Researcher: The target is a thioesterase from Pseudomonadota: MYPFVRAGRVFFRALTTRLDPALRSSQVVMRVWPNDLDTNAHMNNGRYLTLMDLGRFDLMTQCGLVSTVLKNKWVPVAGGVMVRFDRPLHAFEKIALDSRIIGWDEKWLYFRHDILTDSKRAARATARGLFKTRGRSVATEEILGAINYQGPILHPPKSVRLWMQADQLMQSEQAVDEV

The starting binder is a nanobody, numbered sequentially rather than by an antibody scheme: QVQLVESGGGLVQAGGSLRLSCAASGNLADFRVVGWYRQTPGSQRELVATIPLADGIPAGNTNYVDSVKGRFTISGDNAKNTVYLQMSSLKPEDTAVYYCNLVEYNAATGRISGYWGQGTQVTVSS

Co-folded model of the target and the binder:
Amino acid sequence: MYPFVRAGRVFFRALTTRLDPALRSSQVVMRVWPNDLDTNAHMNNGRYLTLMDLGRFDLMTQCGLVSTVLKNKWVPVAGGVMVRFDRPLHAFEKIALDSRIIGWDEKWLYFRHDILTDSKRAARATARGLFKTRGRSVATEEILGAINYQGPILHPPKSVRLWMQADQLMQSEQAVDEV
Amino acid sequence: QVQLVESGGGLVQAGGSLRLSCAASGNLADFRVVGWYRQTPGSQRELVATIPLADGIPAGNTNYVDSVKGRFTISGDNAKNTVYLQMSSLKPEDTAVYYCNLVEYNAATGRISGYWGQGTQVTVSS
């Protein structure tokens, strides 16, 4: 009798997808200014990365991490970024930067950044980040606990898993002088 | 380095309105998010609303906790380095101490710094 009730509860929870209000997206709207441009009158590639930093910073505040980060002196670390440029941005264009968490493993949070103009995508990035404190990395479980996350584990999408495999292979190649 | 001064709290009847102000002074970073939090005795501080600022200009969408959506509006006045919380259709459950929070990101160092105001009491009578 008792095992069947317990099994039913576990099975029901595994079948449902829960929207967790602790996971928020960030949208930052701004305008491209002339000092953001390169010599070809296109937005500087480094400026895209700077905007994505702002997006992740805003996302951190939207997810309710502020007090934890300040109290525990967590320092954000960007661990890598993969950027796709779909179209150029020009002076005075109005853009929206959309940022969201798309998954995690034990070590890294993974982020998606989309830069949009007139609802068309100008750039897309996948980034990974973590926090450090007192000489250690903060595990993702700690971060999820700090925002009281109650939802399912978001596994990194296939594009991220392939990216991480390529990254691991690249590190191994550097460790072996084959040339 | 950064000081925050809240004002605009007080006693108001249910259904009434108040406007809270948070004036920031000192050396402000280019990237910052200003937020309003509230706290009742015996409870944790609750986020109410946020507004992101880049280069001193409102840089995107505001965010609100569900319980205040449609009733509260956060906005900024860049010339005065001041952020406002317009509270309308106030309810007794909105009674709390309201705190201004400013969090800034230094792009050159990667450092996050945060500041709190002293709080302003809002009391909504039934």

Where does it sit?

Modeller: On a helical surface around target Asp53, Leu54, Phe57 and Asp58, and on a neighbouring strand. Binder Phe31 in CDR1 lies against Thr50 and Leu54, while Val103, Tyr105 and Ile112 in CDR3 surround Phe57. Binder Ala59 and Asn61 make backbone hydrogen bonds to the strand. All structures and binding effects here are model predictions, and experiments might show something different.

Researcher: What happens with binder proline 52 to lysine and glutamate 104 to valine?

Modeller: Predicted binding is essentially unchanged, so the starting design remains the current lead. In CDR2, Pro52 only grazes target Asp58, whereas lysine forms a salt bridge with it and hydrogen-bonds to the Gln27 backbone. Position 104 stays peripheral. The binder shifts and loses its backbone pairing with the strand, perhaps cancelling the gain.

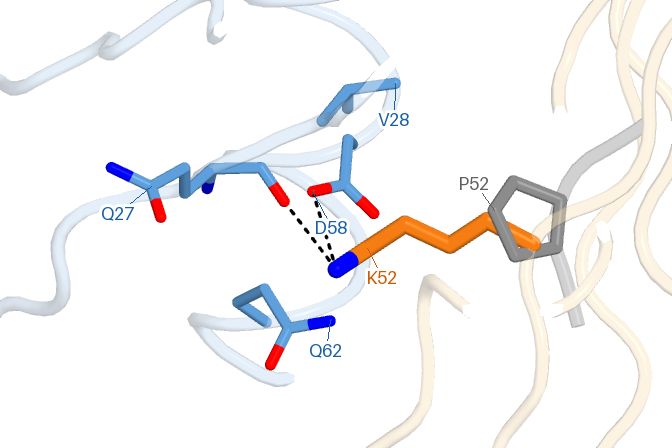
Proline 52 to lysine near Gln27 and Asp58, with the old side chain gray, the new one orange and target residues blue. Only one of the repeated predictions is pictured each time, with dashes for its possible hydrogen bonds; the text goes by what most predictions agree on, which may be fewer bonds.

Researcher: And valine 103 to tyrosine with glycine 110 to lysine?

Modeller: Predicted binding is improved, making this mutant the current lead. Tyrosine keeps valine's contacts with target Phe57 and Val66 and extends to Thr61 and Leu70. Lys110 forms a salt bridge with target Asp53, which also gains a hydrogen bond from binder Tyr105 as the pose moves. Either substitution could be responsible.

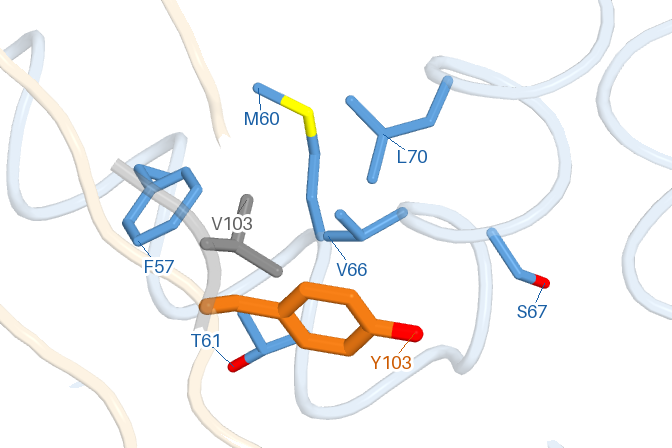
Valine 103 to tyrosine among target Phe57, Thr61, Val66 and Leu70.

Researcher: What about isoleucine 112 to proline?

Modeller: Predicted affinity is much lower. Ile112 rests against target Phe57, Met60 and Leu70, and with proline the model cannot place the binder reliably. Proline probably covers less of that hydrophobic patch and constrains the loop.

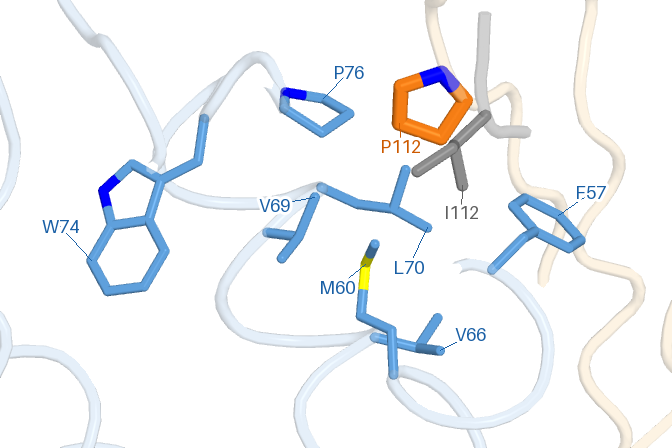
Isoleucine 112 to proline beside target Phe57, Met60 and Leu70.

Researcher: Isoleucine 112 to threonine, then?

Modeller: Predicted binding is greatly reduced, and the placement is again uncertain. Threonine branches like isoleucine but is smaller and polar, likely a poor match for those nonpolar neighbours.

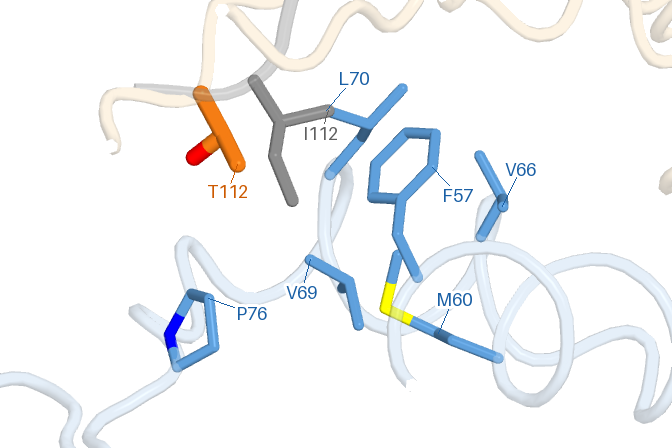
Isoleucine 112 to threonine near target Phe57, Met60 and Val69.

Researcher: How about phenylalanine 31 to valine with tyrosine 103 to aspartate?

Modeller: The mutant has far lower predicted affinity and no dependable pose. Phe31 covers target Val28, Leu54 and Phe57 in the current lead. Valine offers less surface, and aspartate brings a charge to the largely nonpolar site of Tyr103, so both are suspects.

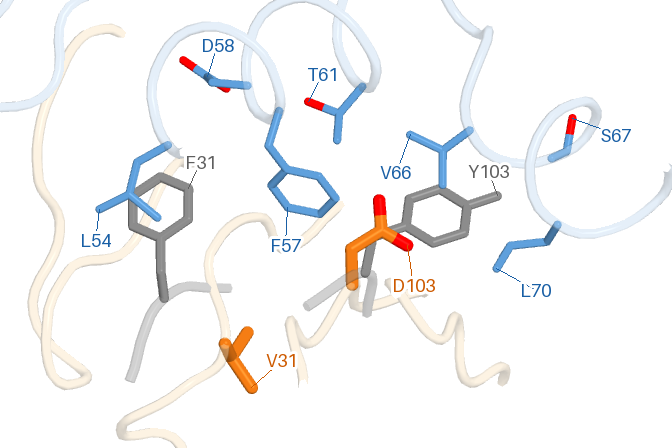
Phenylalanine 31 to valine and tyrosine 103 to aspartate, overlaid on the earlier pose near target Leu54, Phe57 and Val66.

Researcher: Glutamate 104 to tyrosine with isoleucine 112 to phenylalanine?

Modeller: Predicted binding is sharply reduced, with no clear binding arrangement. Glu104 only skims target Phe57, while Ile112 is well packed. A rigid ring may not fit there, though the effects cannot be separated.

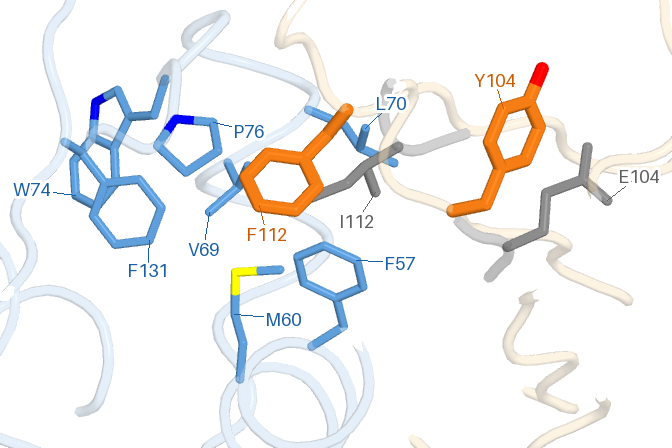
Glutamate 104 to tyrosine and isoleucine 112 to phenylalanine, with target Phe57, Met60 and Leu70.

Researcher: What does tyrosine 105 to histidine do?

Modeller: It leaves predicted affinity much lower. Tyrosine hydrogen-bonds to target Asp53 and lies against Asp53, Leu54 and Phe57. Histidine retains only Phe57, in a shifted pose, suggesting that its smaller, more polar ring covers too little.

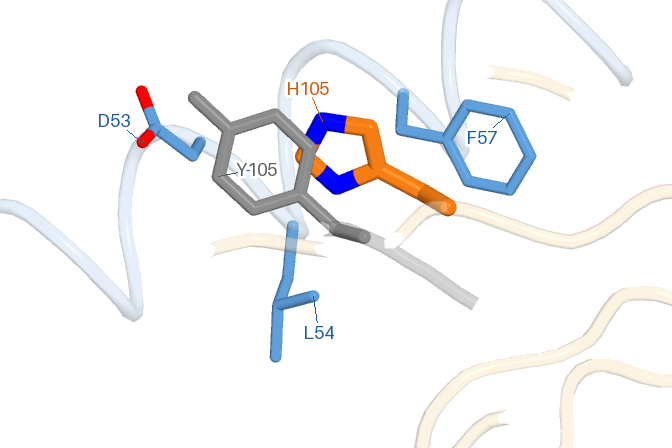
Tyrosine 105 to histidine beside target Asp53, Leu54 and Phe57.

Researcher: And tyrosine 103 to methionine with tyrosine 105 to aspartate?

Modeller: Predicted binding is heavily reduced, and the pose is unresolved. Both rings flanking target Phe57 disappear, and the new aspartate might be repelled by target Asp53.

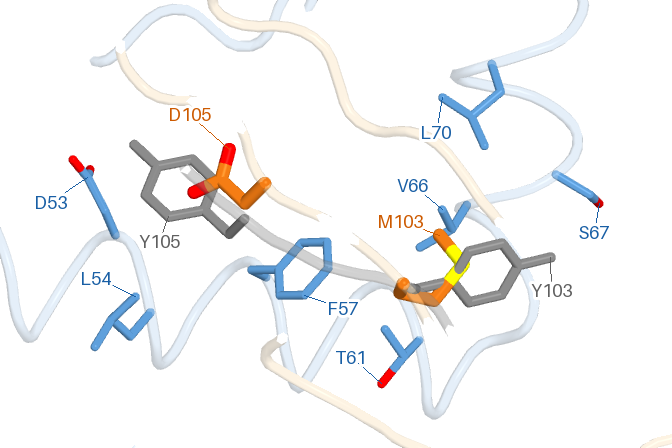
Tyrosine 103 to methionine and tyrosine 105 to aspartate, overlaid on the earlier pose near target Asp53, Phe57 and Val66.

Researcher: Proline 52 to serine with glycine 114 to leucine?

Modeller: Predicted affinity is far lower. Serine gains a hydrogen bond to target Asp58, and Leu114 packs against Leu70, which glycine hardly reaches. However, the binder moves and its Ile112 loses target Met60. Leucine may disturb CDR3, but these contacts don't fully explain the drop.

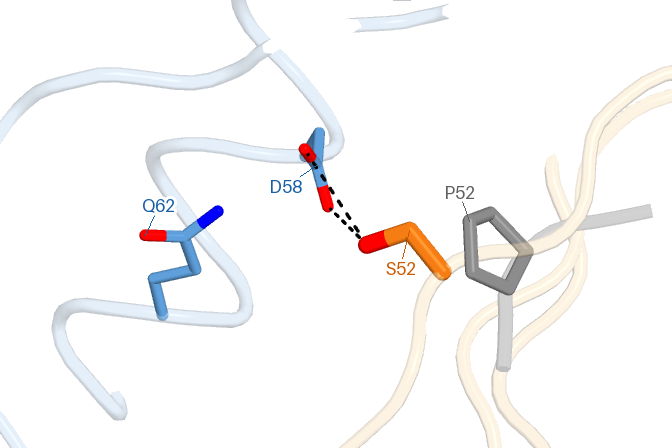
Proline 52 to serine near target Asp58 and Gln62.

Researcher: What about tyrosine 103 to isoleucine with tyrosine 105 to proline?

Modeller: This mutant's predicted binding is greatly reduced. No trustworthy pose emerges, plausibly because the aromatic packing around target Phe57 is removed and proline restricts the backbone.

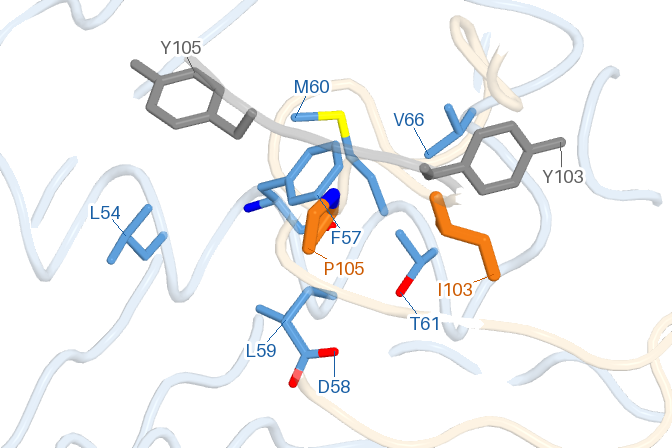
Tyrosine 103 to isoleucine and tyrosine 105 to proline, overlaid on the earlier pose near target Leu54, Phe57 and Thr61.

Researcher: Tyrosine 105 to asparagine?

Modeller: Much lower predicted affinity, with the binder's position in doubt. Asparagine can donate hydrogen bonds, but it probably cannot replace the broad ring spanning target Asp53 to Phe57.

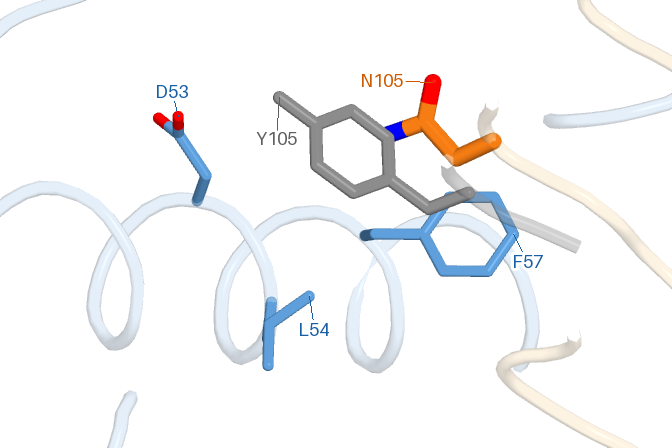
Tyrosine 105 to asparagine, overlaid on the earlier pose by target Asp53, Leu54 and Phe57.

Researcher: How does proline 52 to arginine fare?

Modeller: Predicted affinity is higher, and this becomes the current lead. Arginine lies against target Asp58, where proline makes only glancing contact, and its length and positive charge plausibly suit that acidic spot. The pose adjusts, bringing binder Ile57 onto target Val28, although the Ala59 backbone bond to Val29 is lost.

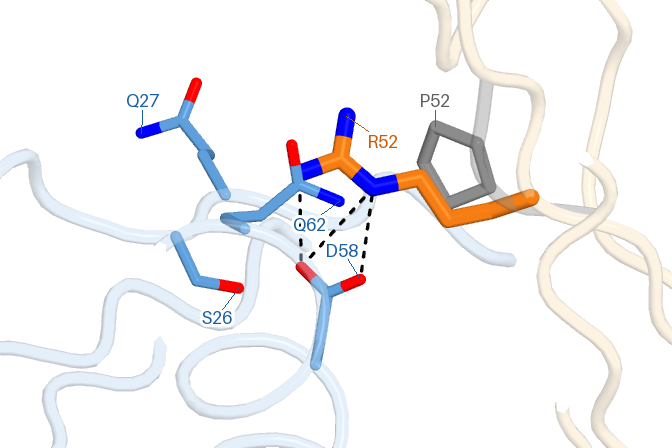
Proline 52 to arginine near target Gln27 and Asp58.

Researcher: Phenylalanine 31 to arginine with arginine 52 to asparagine?

Modeller: Predicted binding is strongly reduced, without a reliable pose. A charged group replaces the ring on target Leu54 and Phe57, and a short neutral one replaces the arginine at Asp58. Either could hurt.

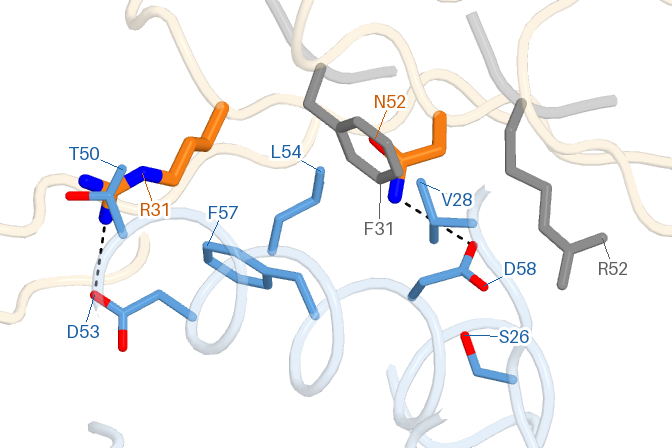
Phenylalanine 31 to arginine and arginine 52 to asparagine, with target Leu54, Phe57 and Asp58.

Researcher: And phenylalanine 31 to isoleucine?

Modeller: Predicted affinity is much lower. Isoleucine meets the same target residues, Leu54 and Phe57, though the binder shifts. The contacts offer no clear explanation.

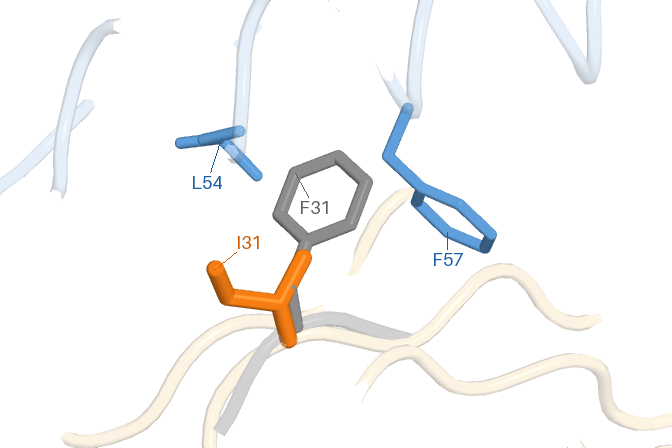
Phenylalanine 31 to isoleucine by target Leu54 and Phe57, with the old binder overlaid on the new pose.

Researcher: Glutamate 104 to arginine with glycine 114 to isoleucine?

Modeller: Predicted binding is severely reduced, and the model finds no convincing placement. The original residues only brush target Phe57 and Leu70, respectively, so lost contacts explain little. The charge reversal or the bulk replacing glycine might distort CDR3.

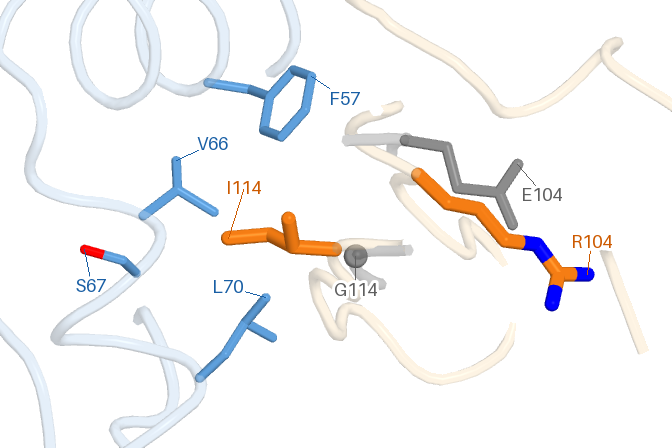
Glutamate 104 to arginine and glycine 114 to isoleucine, overlaid on the earlier pose near target Phe57 and Leu70.

Researcher: What about tyrosine 105 to tryptophan?

Modeller: Predicted binding is about unchanged, so the current lead stays. Tryptophan packs against target Asp53 and Phe57, as tyrosine now does, though binder Ile57 loses target Val28. A large aromatic surface seems to matter more here than the hydroxyl.

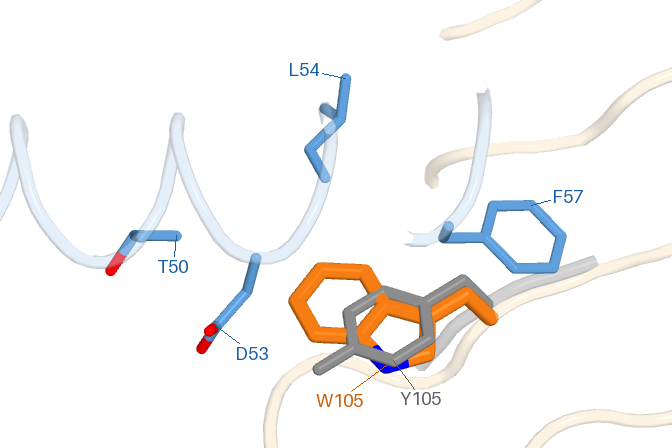
Tyrosine 105 to tryptophan beside target Asp53 and Phe57.

Researcher: Tyrosine 103 to isoleucine on its own?

Modeller: That mutant has far lower predicted affinity. Tyrosine now spans target Thr61, Val66 and Leu70, whereas isoleucine, in a shifted pose, meets Phe57 and Val66, as the original valine does. This suggests that the ring's reach matters.

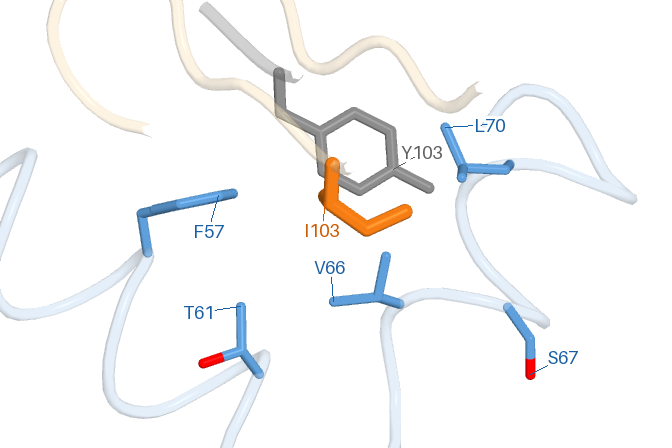
Tyrosine 103 to isoleucine among target Phe57, Thr61, Val66 and Leu70.

Researcher: And phenylalanine 31 to isoleucine with aspartate 55 to glutamate?

Modeller: Predicted binding is improved, giving a new current lead. Ile31 keeps target Leu54 and Phe57 and adds Asp53. In CDR2, Asp55 has no steady partner, but Glu55 hydrogen-bonds through its backbone to target Arg47. Binder Arg52, Ile57 and Pro58 gain contacts with the target's Gln27 backbone, Leu54 and Met30, respectively, while Lys110 loses its salt bridge. Since Ile31 alone fares badly, Glu55 makes the difference, perhaps by reseating CDR2. Its effect alongside Phe31 is unknown.

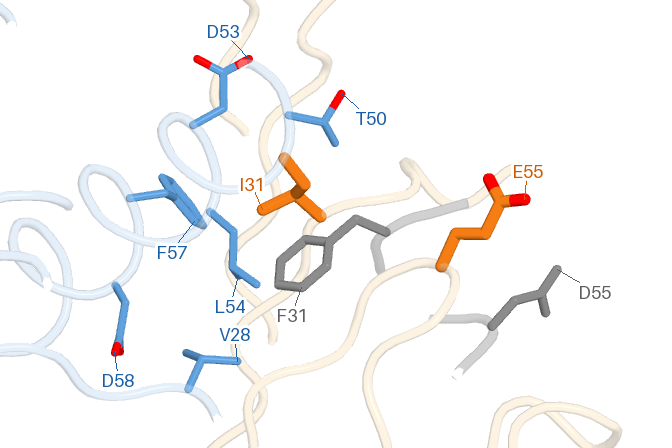
Phenylalanine 31 to isoleucine and aspartate 55 to glutamate, with target Asp53, Leu54 and Phe57.

Researcher: Which design is best overall?

Modeller: That one, carrying Ile31, Arg52, Glu55, Tyr103 and Lys110. Its predicted affinity is far higher than the starting design's, and its interface is confidently modelled: QVQLVESGGGLVQAGGSLRLSCAASGNLADIRVVGWYRQTPGSQRELVATIRLAEGIPAGNTNYVDSVKGRFTISGDNAKNTVYLQMSSLKPEDTAVYYCNLYEYNAATKRISGYWGQGTQVTVSS

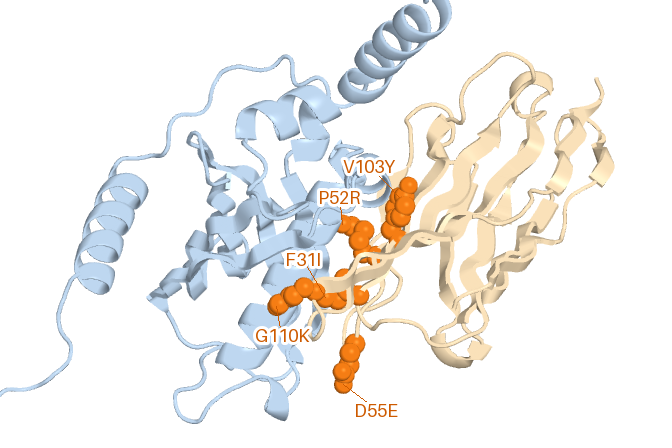
The final complex, with the target pale blue, the binder pale orange and the side chains that differ from the start as orange spheres.

Researcher: So what does this target want from a binder?

Modeller: The predictions favor hydrophobic coverage around target Phe57. On the binder, that means tyrosine at 103 reaching Thr61 and Leu70, tyrosine or tryptophan at 105, and isoleucine at 112 against Met60 and Leu70. Position 31 suits phenylalanine, or isoleucine when accompanied by Glu55. They also favor arginine at 52 facing target Asp58, with binder Ile57, Pro58 and Asn61 along the target strand from Val28 to Met30.

They disfavor smaller or more polar residues at 105, proline or threonine at 112, and giving up the ring at 103. Bulk at 114 and phenylalanine at 112 also look risky, though both appear only in paired substitutions.